User: The target is a transcriptional repressor, or possibly one domain of it: MTIDELLKQHNLRLTKPRQQVFDVLRQSAVPLTISDIAKKCKNVDRASVYRTLVTFDQLHIVSAVAIGWKSYYELAEPFIPHHHHLYCIHCQNAEPIQTPELEQLVGYLSRKHQFAVVKHHFELEGICKNCQQTKQYKK

The starting minibinder is: GRIDEALLEEFLRMYRQLSEEQQRIIMEAVRVLADGGRRDARSRRAMKRKARQNGMRHVFDLLAFMFDD

Structure prediction before any mutation:
Amino acid sequence: MTIDELLKQHNLRLTKPRQQVFDVLRQSAVPLTISDIAKKCKNVDRASVYRTLVTFDQLHIVSAVAIGWKSYYELAEPFIPHHHHLYCIHCQNAEPIQTPELEQLVGYLSRKHQFAVVKHHFELEGICKNCQQTKQYKK
Amino acid sequence: GRIDEALLEEFLRMYRQLSEEQQRIIMEAVRVLADGGRRDARSRRAMKRKARQNGMRHVFDLLAFMFDD
């Protein structure tokens, strides 16, 4: 499904701000702040970038990851591969991970229980490798 | 710099729709940001926790965007 088809399902058009915000996020290897996105758009005012991200968030086209004070945005499924995050409760870094074994388990449970899974959430909160090497974590 | 007028108008539109308690919370964040942008870890955690309150994430994101250079 394309972004245009998804927007049409909600009676929305692929406007210039929407196209540019989507393209910026699609081409980025990392999640971006609103300011990062706005700097990469051409001839799109800052308010339009903000409104676009609110719309995309409400439609689940993007996901927000909280890092410190700010939200960082990335595309959601199906526009990027399915993934989950390791969240460090010490440094607050959110590292993306691929979890093929988890996806296999979800598939098995879906079949076993004849339950059509639409969405699942999986997040691990813990201490990353770098923070484990500090005195603040060691027991 | 100077705050974008269109962003300010969007913020005021959202602000007027907030409850009195939510308005108090967002004004606290405004004061913290306006005080020079310096933040200790405790202040940032408190603001992040408040941003997770139902209906407040978008207005906190707009606020952070308005003060971001």

Where do they meet?

Reply: The binder's fourth helix lies across the target's helical surface around I34, R46 and Y50, and reaches its strand residues S71 and Y73 and loop residue W69. The binder's first helix adds contacts around the target's A47 and R51. All structures and binding effects here are computed, not measured.

User: What does H to M at position 58 do?

Reply: In the fourth helix, H58 touches the target's V54 and hydrogen-bonds to D57 and, through its backbone, Y50. The mutation is predicted to be helpful, and this mutant becomes the running best. Methionine keeps the backbone bond and rests against all three residues, while binder R57 gains a hydrogen bond to target Y73. A flexible, nonpolar chain probably suits this largely hydrophobic patch.

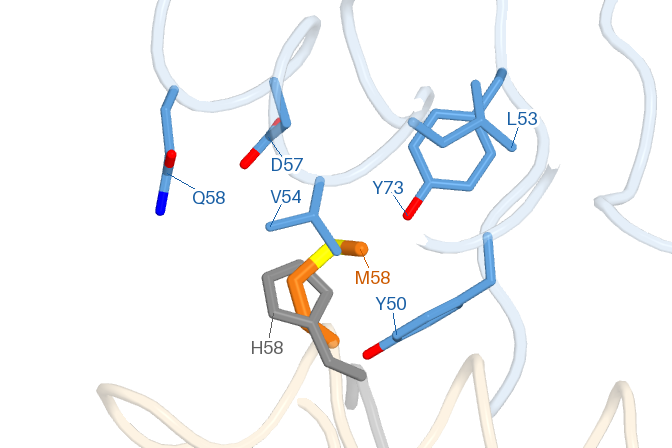
H to M at position 58, with the old side chain gray, the new one orange and target residues, including Y50, V54 and D57, blue. These views use one predicted model apiece and draw its polar contacts as dashes; the text goes by what most predictions agree on, which may be fewer bonds.

User: And R to F at position 52 with D to I at position 61?

Reply: R52, in the third helix, has no stable target contact, whereas D61, in the fourth, hydrogen-bonds to the target's S71 and Y73. Predicted affinity is much lower. No reliable bound arrangement emerges. Isoleucine cannot hydrogen-bond to those hydroxyls, a plausible cause, though either mutation could be responsible.

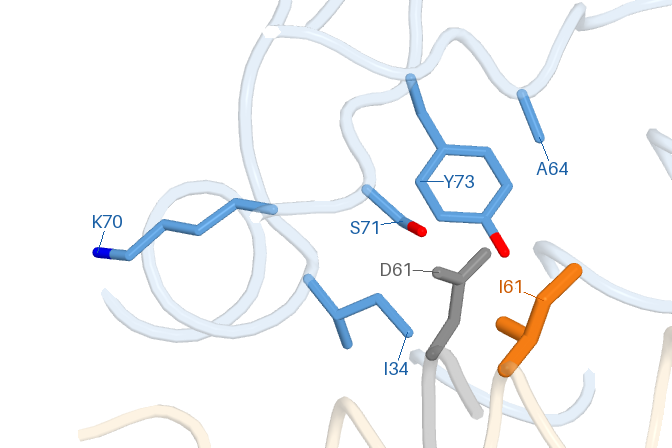
D to I at position 61, near target S71 and Y73.

User: What about F to Y at position 65?

Reply: F65, in the fourth helix, nestles among the target's I34, S35, A38, R46 and Y50. The swap is predicted to be harmless, but is not kept. Tyrosine preserves those contacts and adds a hydrogen bond to R46's backbone, so the shared ring seems to be what counts.

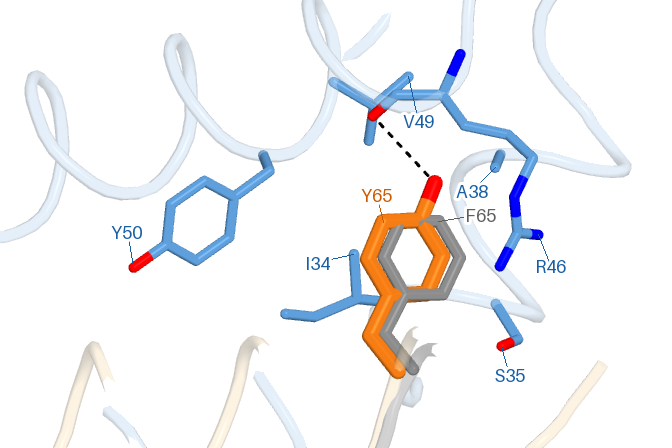
F to Y at position 65, amid target I34, R46 and Y50.

User: How does A to F at position 51 fare?

Reply: A51, in the third helix, makes no lasting contact with the target. This mutation is predicted to be harmful. Phenylalanine makes none either, and binder L33, R57 and M58 lose interactions with target W69, Y73 and Y50, respectively. Its bulk may shift the binder's helices.

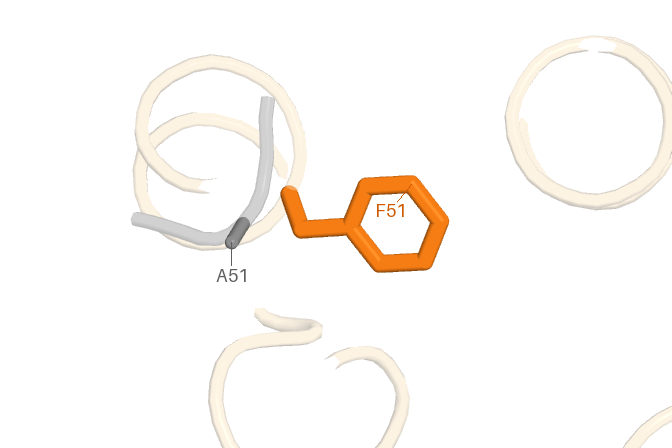
A to F at position 51, with the old binder superimposed on the new pose.

User: What happens with F to D at position 65?

Reply: This replaces the ring lying between the target's I34, A38, R46 and Y50. Predicted affinity is far lower. Aspartate still touches I34, hydrogen-bonds to S35 and forms a salt bridge with R46, but no longer reaches A38 or Y50. Polar bonds apparently cannot replace broad aromatic packing here.

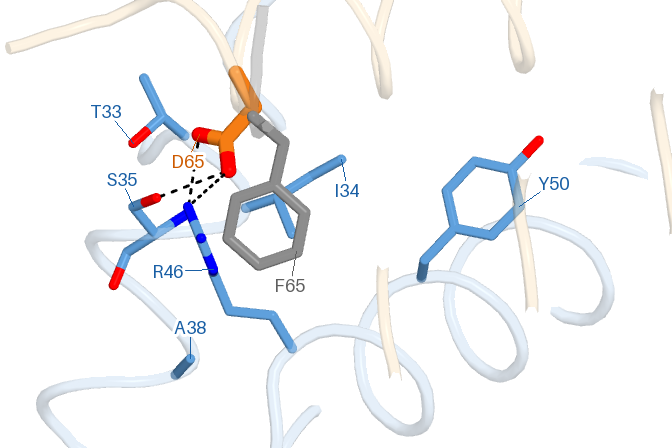
F to D at position 65, with target S35, R46 and Y50.

User: And K to G at position 48 with D to Q at position 61?

Reply: K48, in the third helix, leans on the target's W69, and D61 bonds to its S71 and Y73. The pair is predicted to be very harmful, and the binder cannot be placed with confidence. Glycine may loosen the helix, and the longer, neutral glutamine may fit the hydroxyls poorly, but their effects cannot be separated.

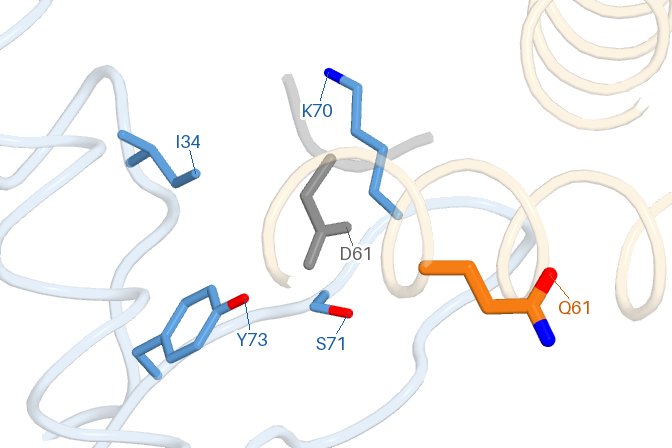
D to Q at position 61, overlaid on the earlier pose near target S71 and Y73.

User: What about A to M at position 51 with M to K at position 58?

Reply: A51 is off the interface, while M58 lies against the target's Y50, V54 and D57. The mutant has much lower predicted affinity. M51 finds no steady partner, and K58 trades that packing for a salt bridge to D57. Charge probably suits this patch badly, although added bulk at position 51 may also hurt.

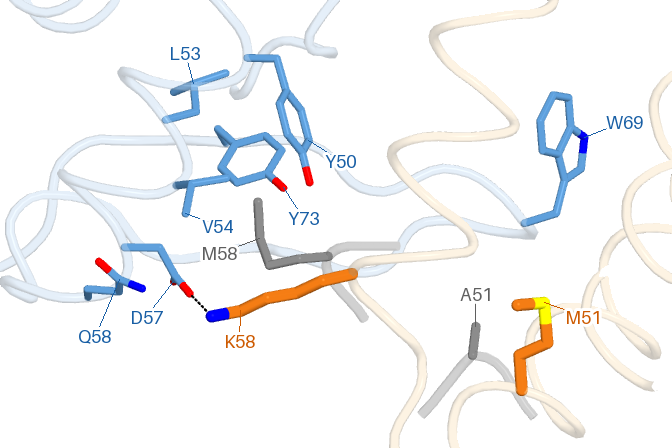
M to K at position 58 and A to M at position 51, with target Y50, V54 and D57.

User: What does A to V at position 64 do?

Reply: The binder's A64, in the fourth helix, touches the target's W69. Predicted affinity is higher, making this the running best. Valine keeps that contact and may fill the space beside the ring more fully. Elsewhere, binder K48 gains a hydrogen bond to the backbone of target G68, and binder D69 a salt bridge to target R46.

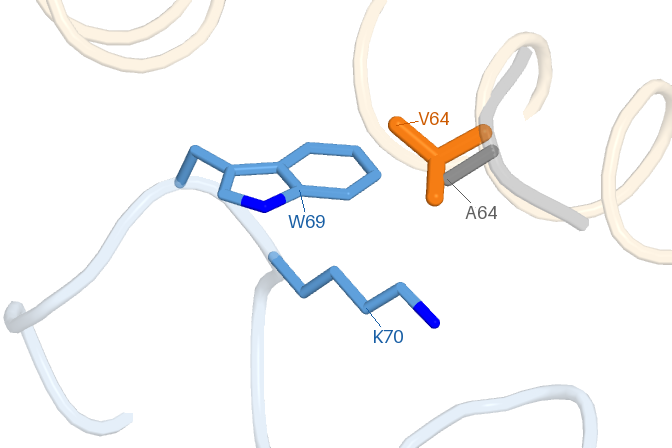
A to V at position 64, beside target W69 and K70.

User: And A to H at position 41?

Reply: A41, in the third helix, only grazes the target's W69. Predicted affinity is about the same, so alanine stays. Histidine rests on W69 and hydrogen-bonds to target Q92, but binder D69 loses its salt bridge, perhaps offsetting the gain.

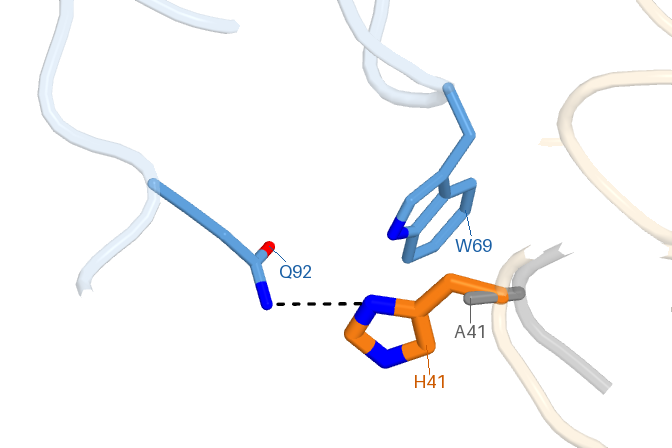
A to H at position 41, with target W69 and Q92.

User: How about R to M at position 44 with K to R at position 48?

Reply: Both third-helix residues contact the target's W69, and K48 also hydrogen-bonds to the backbone of its G68 and K70. Together the mutations are predicted to be helpful, and both join the running best. M44 and R48 stay on W69, R48 also touches target A66 and bonds to S71, and binder R39 settles against W69. Better enclosure of the tryptophan may explain the gain, which cannot be assigned to either mutation alone.

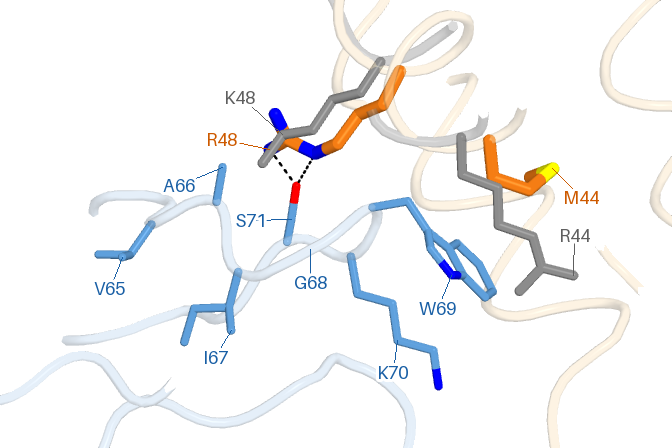
R to M at position 44 and K to R at position 48, near target A66, W69 and S71.

User: What does V to M at position 59 do?

Reply: V59, in the fourth helix, just brushes the target's Y50. The mutation is predicted to be harmless, with no gain to carry forward. Methionine's contact is equally marginal, suggesting that extra length finds little to grip.

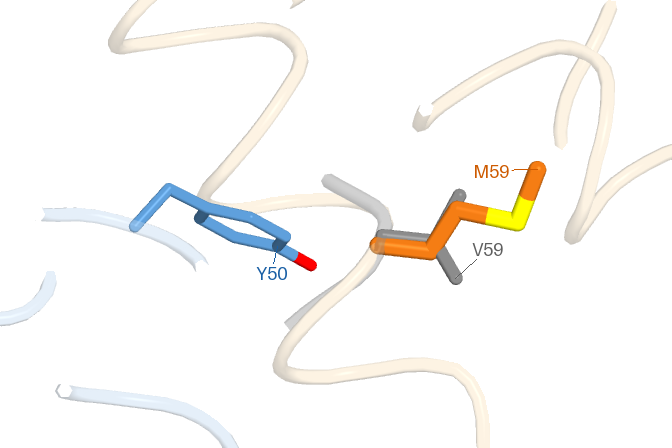
V to M at position 59, near target Y50.

User: And R to E at position 57 with M to R at position 66?

Reply: Both sit in the fourth helix. R57 forms a salt bridge with the target's D57, touches its A64 and hydrogen-bonds to its Y73, while M66 scarcely reaches its R46. Predicted affinity is far lower, with no dependable pose. Each new residue would face a like charge, so repulsion at either site is plausible.

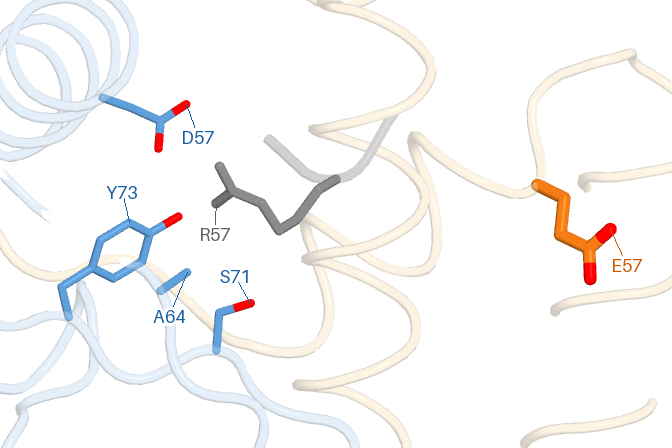
R to E at position 57, overlaid on the earlier pose near target D57 and Y73.

User: What about D to N at position 69?

Reply: D69, the binder's last residue, now has only glancing contact with the target's S35, K39 and R46. Predicted affinity hardly moves, and the running best stands. Asparagine merely skims R46, so this charge seems dispensable.

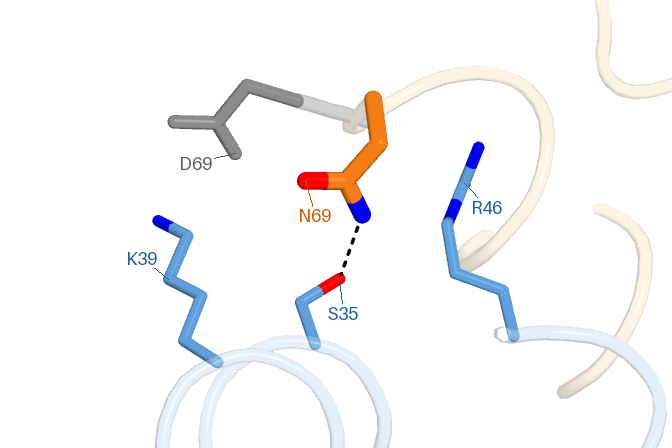
D to N at position 69, with target S35, K39 and R46.

User: How does L to Y at position 62 fare?

Reply: L62, in the fourth helix, sits against the target's Y50. Tyrosine here is predicted to be harmful. It still touches Y50, but binder F65 no longer does, suggesting that the larger ring crowds its neighbor.

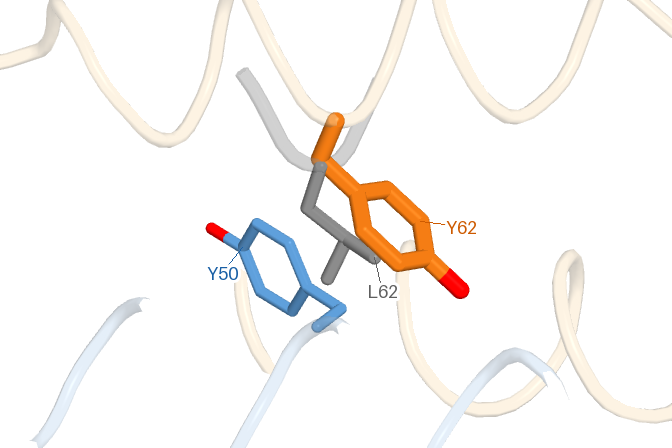
L to Y at position 62, beside target Y50.

User: And L to Q at position 7 with M to E at position 66?

Reply: L7, in the first helix, lies against the target's R46 and A47, and M66 is at the fringe of R46. The combination is predicted to be severely harmful. There is no trustworthy pose to inspect. Both mutations replace nonpolar side chains with polar ones, which could weaken the interface or the binder's own fold.

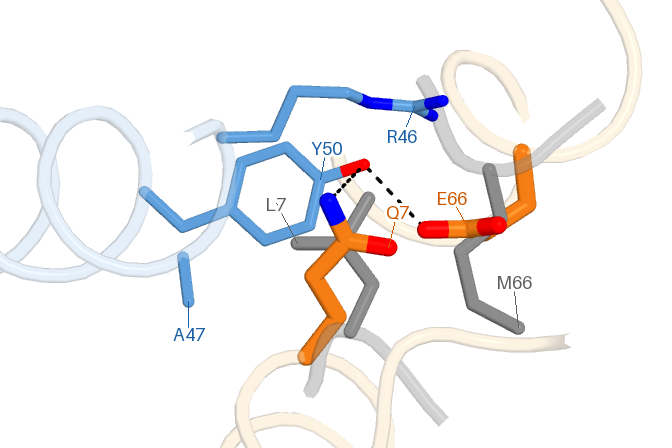
L to Q at position 7 and M to E at position 66, with target R46, A47 and Y50.

User: What does S to A at position 43 do?

Reply: S43, in the third helix, has no regular partner on the target. The change is predicted to be harmless, and serine is retained. Alanine has no partner either, which probably explains the indifference.

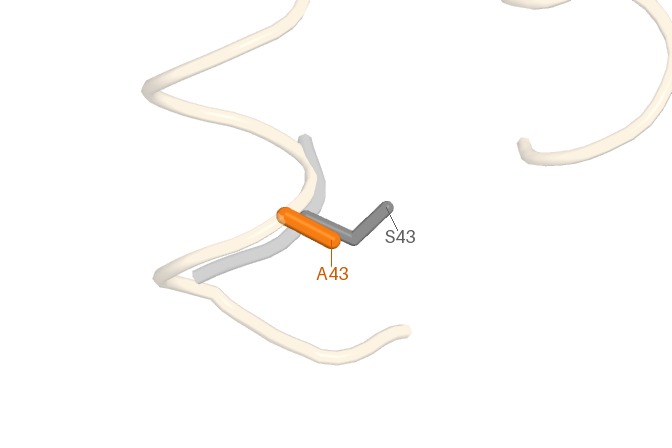
S to A at position 43 of the binder.

User: What about A to H at position 41 on the present running best?

Reply: A41 still makes only faint contact with the target's W69. Predicted affinity is again essentially unchanged, and the mutation is left out. Histidine lies against W69, this time without the Q92 bond. The contacts do not explain why the added packing brings nothing.

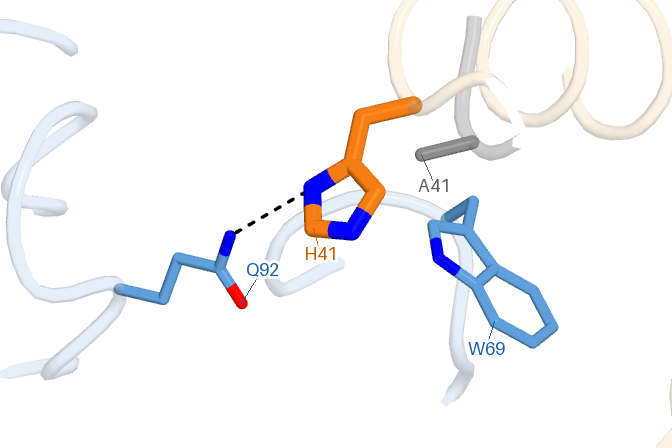
A to H at position 41, near target W69 and Q92.

User: Which design is best overall?

Reply: It combines H to M at position 58, A to V at position 64, R to M at position 44 and K to R at position 48, and its predicted affinity is much higher than the starting design's. Its sequence is: GRIDEALLEEFLRMYRQLSEEQQRIIMEAVRVLADGGRRDARSMRAMRRKARQNGMRMVFDLLVFMFDD

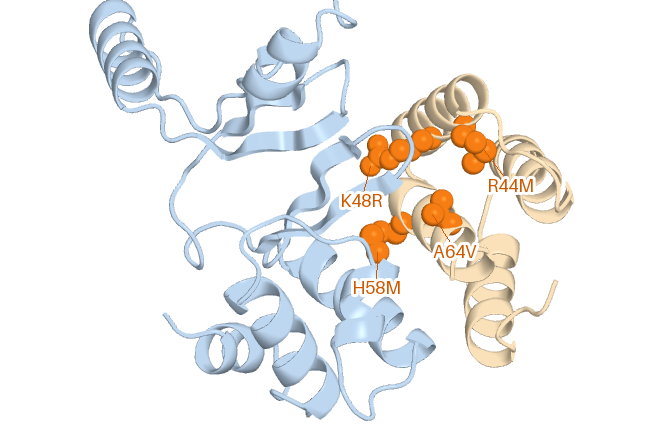
The final complex, with the target pale blue, the binder pale orange and side chains that differ from the start as orange spheres.

User: What does this target want from a binder?

Reply: The predictions favor nonpolar packing around the target's Y50, supplied by an aromatic ring at binder position 65, methionine at 58 and leucine rather than tyrosine at 62. The first helix's L7 and M14 extend that surface, and E10 pairs with target R51. Around target W69, they favor valine at 64 and the combination of methionine at 44 with arginine at 48. They also favor keeping binder R57 opposite target D57, and binder D61 on target S71 and Y73, though these two, like L7, are changed only in double mutants.

The predictions argue against charge in place of packing at 65 and probably 58, bulk at 51, and like charges facing each other. Changes at the peripheral positions 41, 43, 59 and 69 make little predicted difference.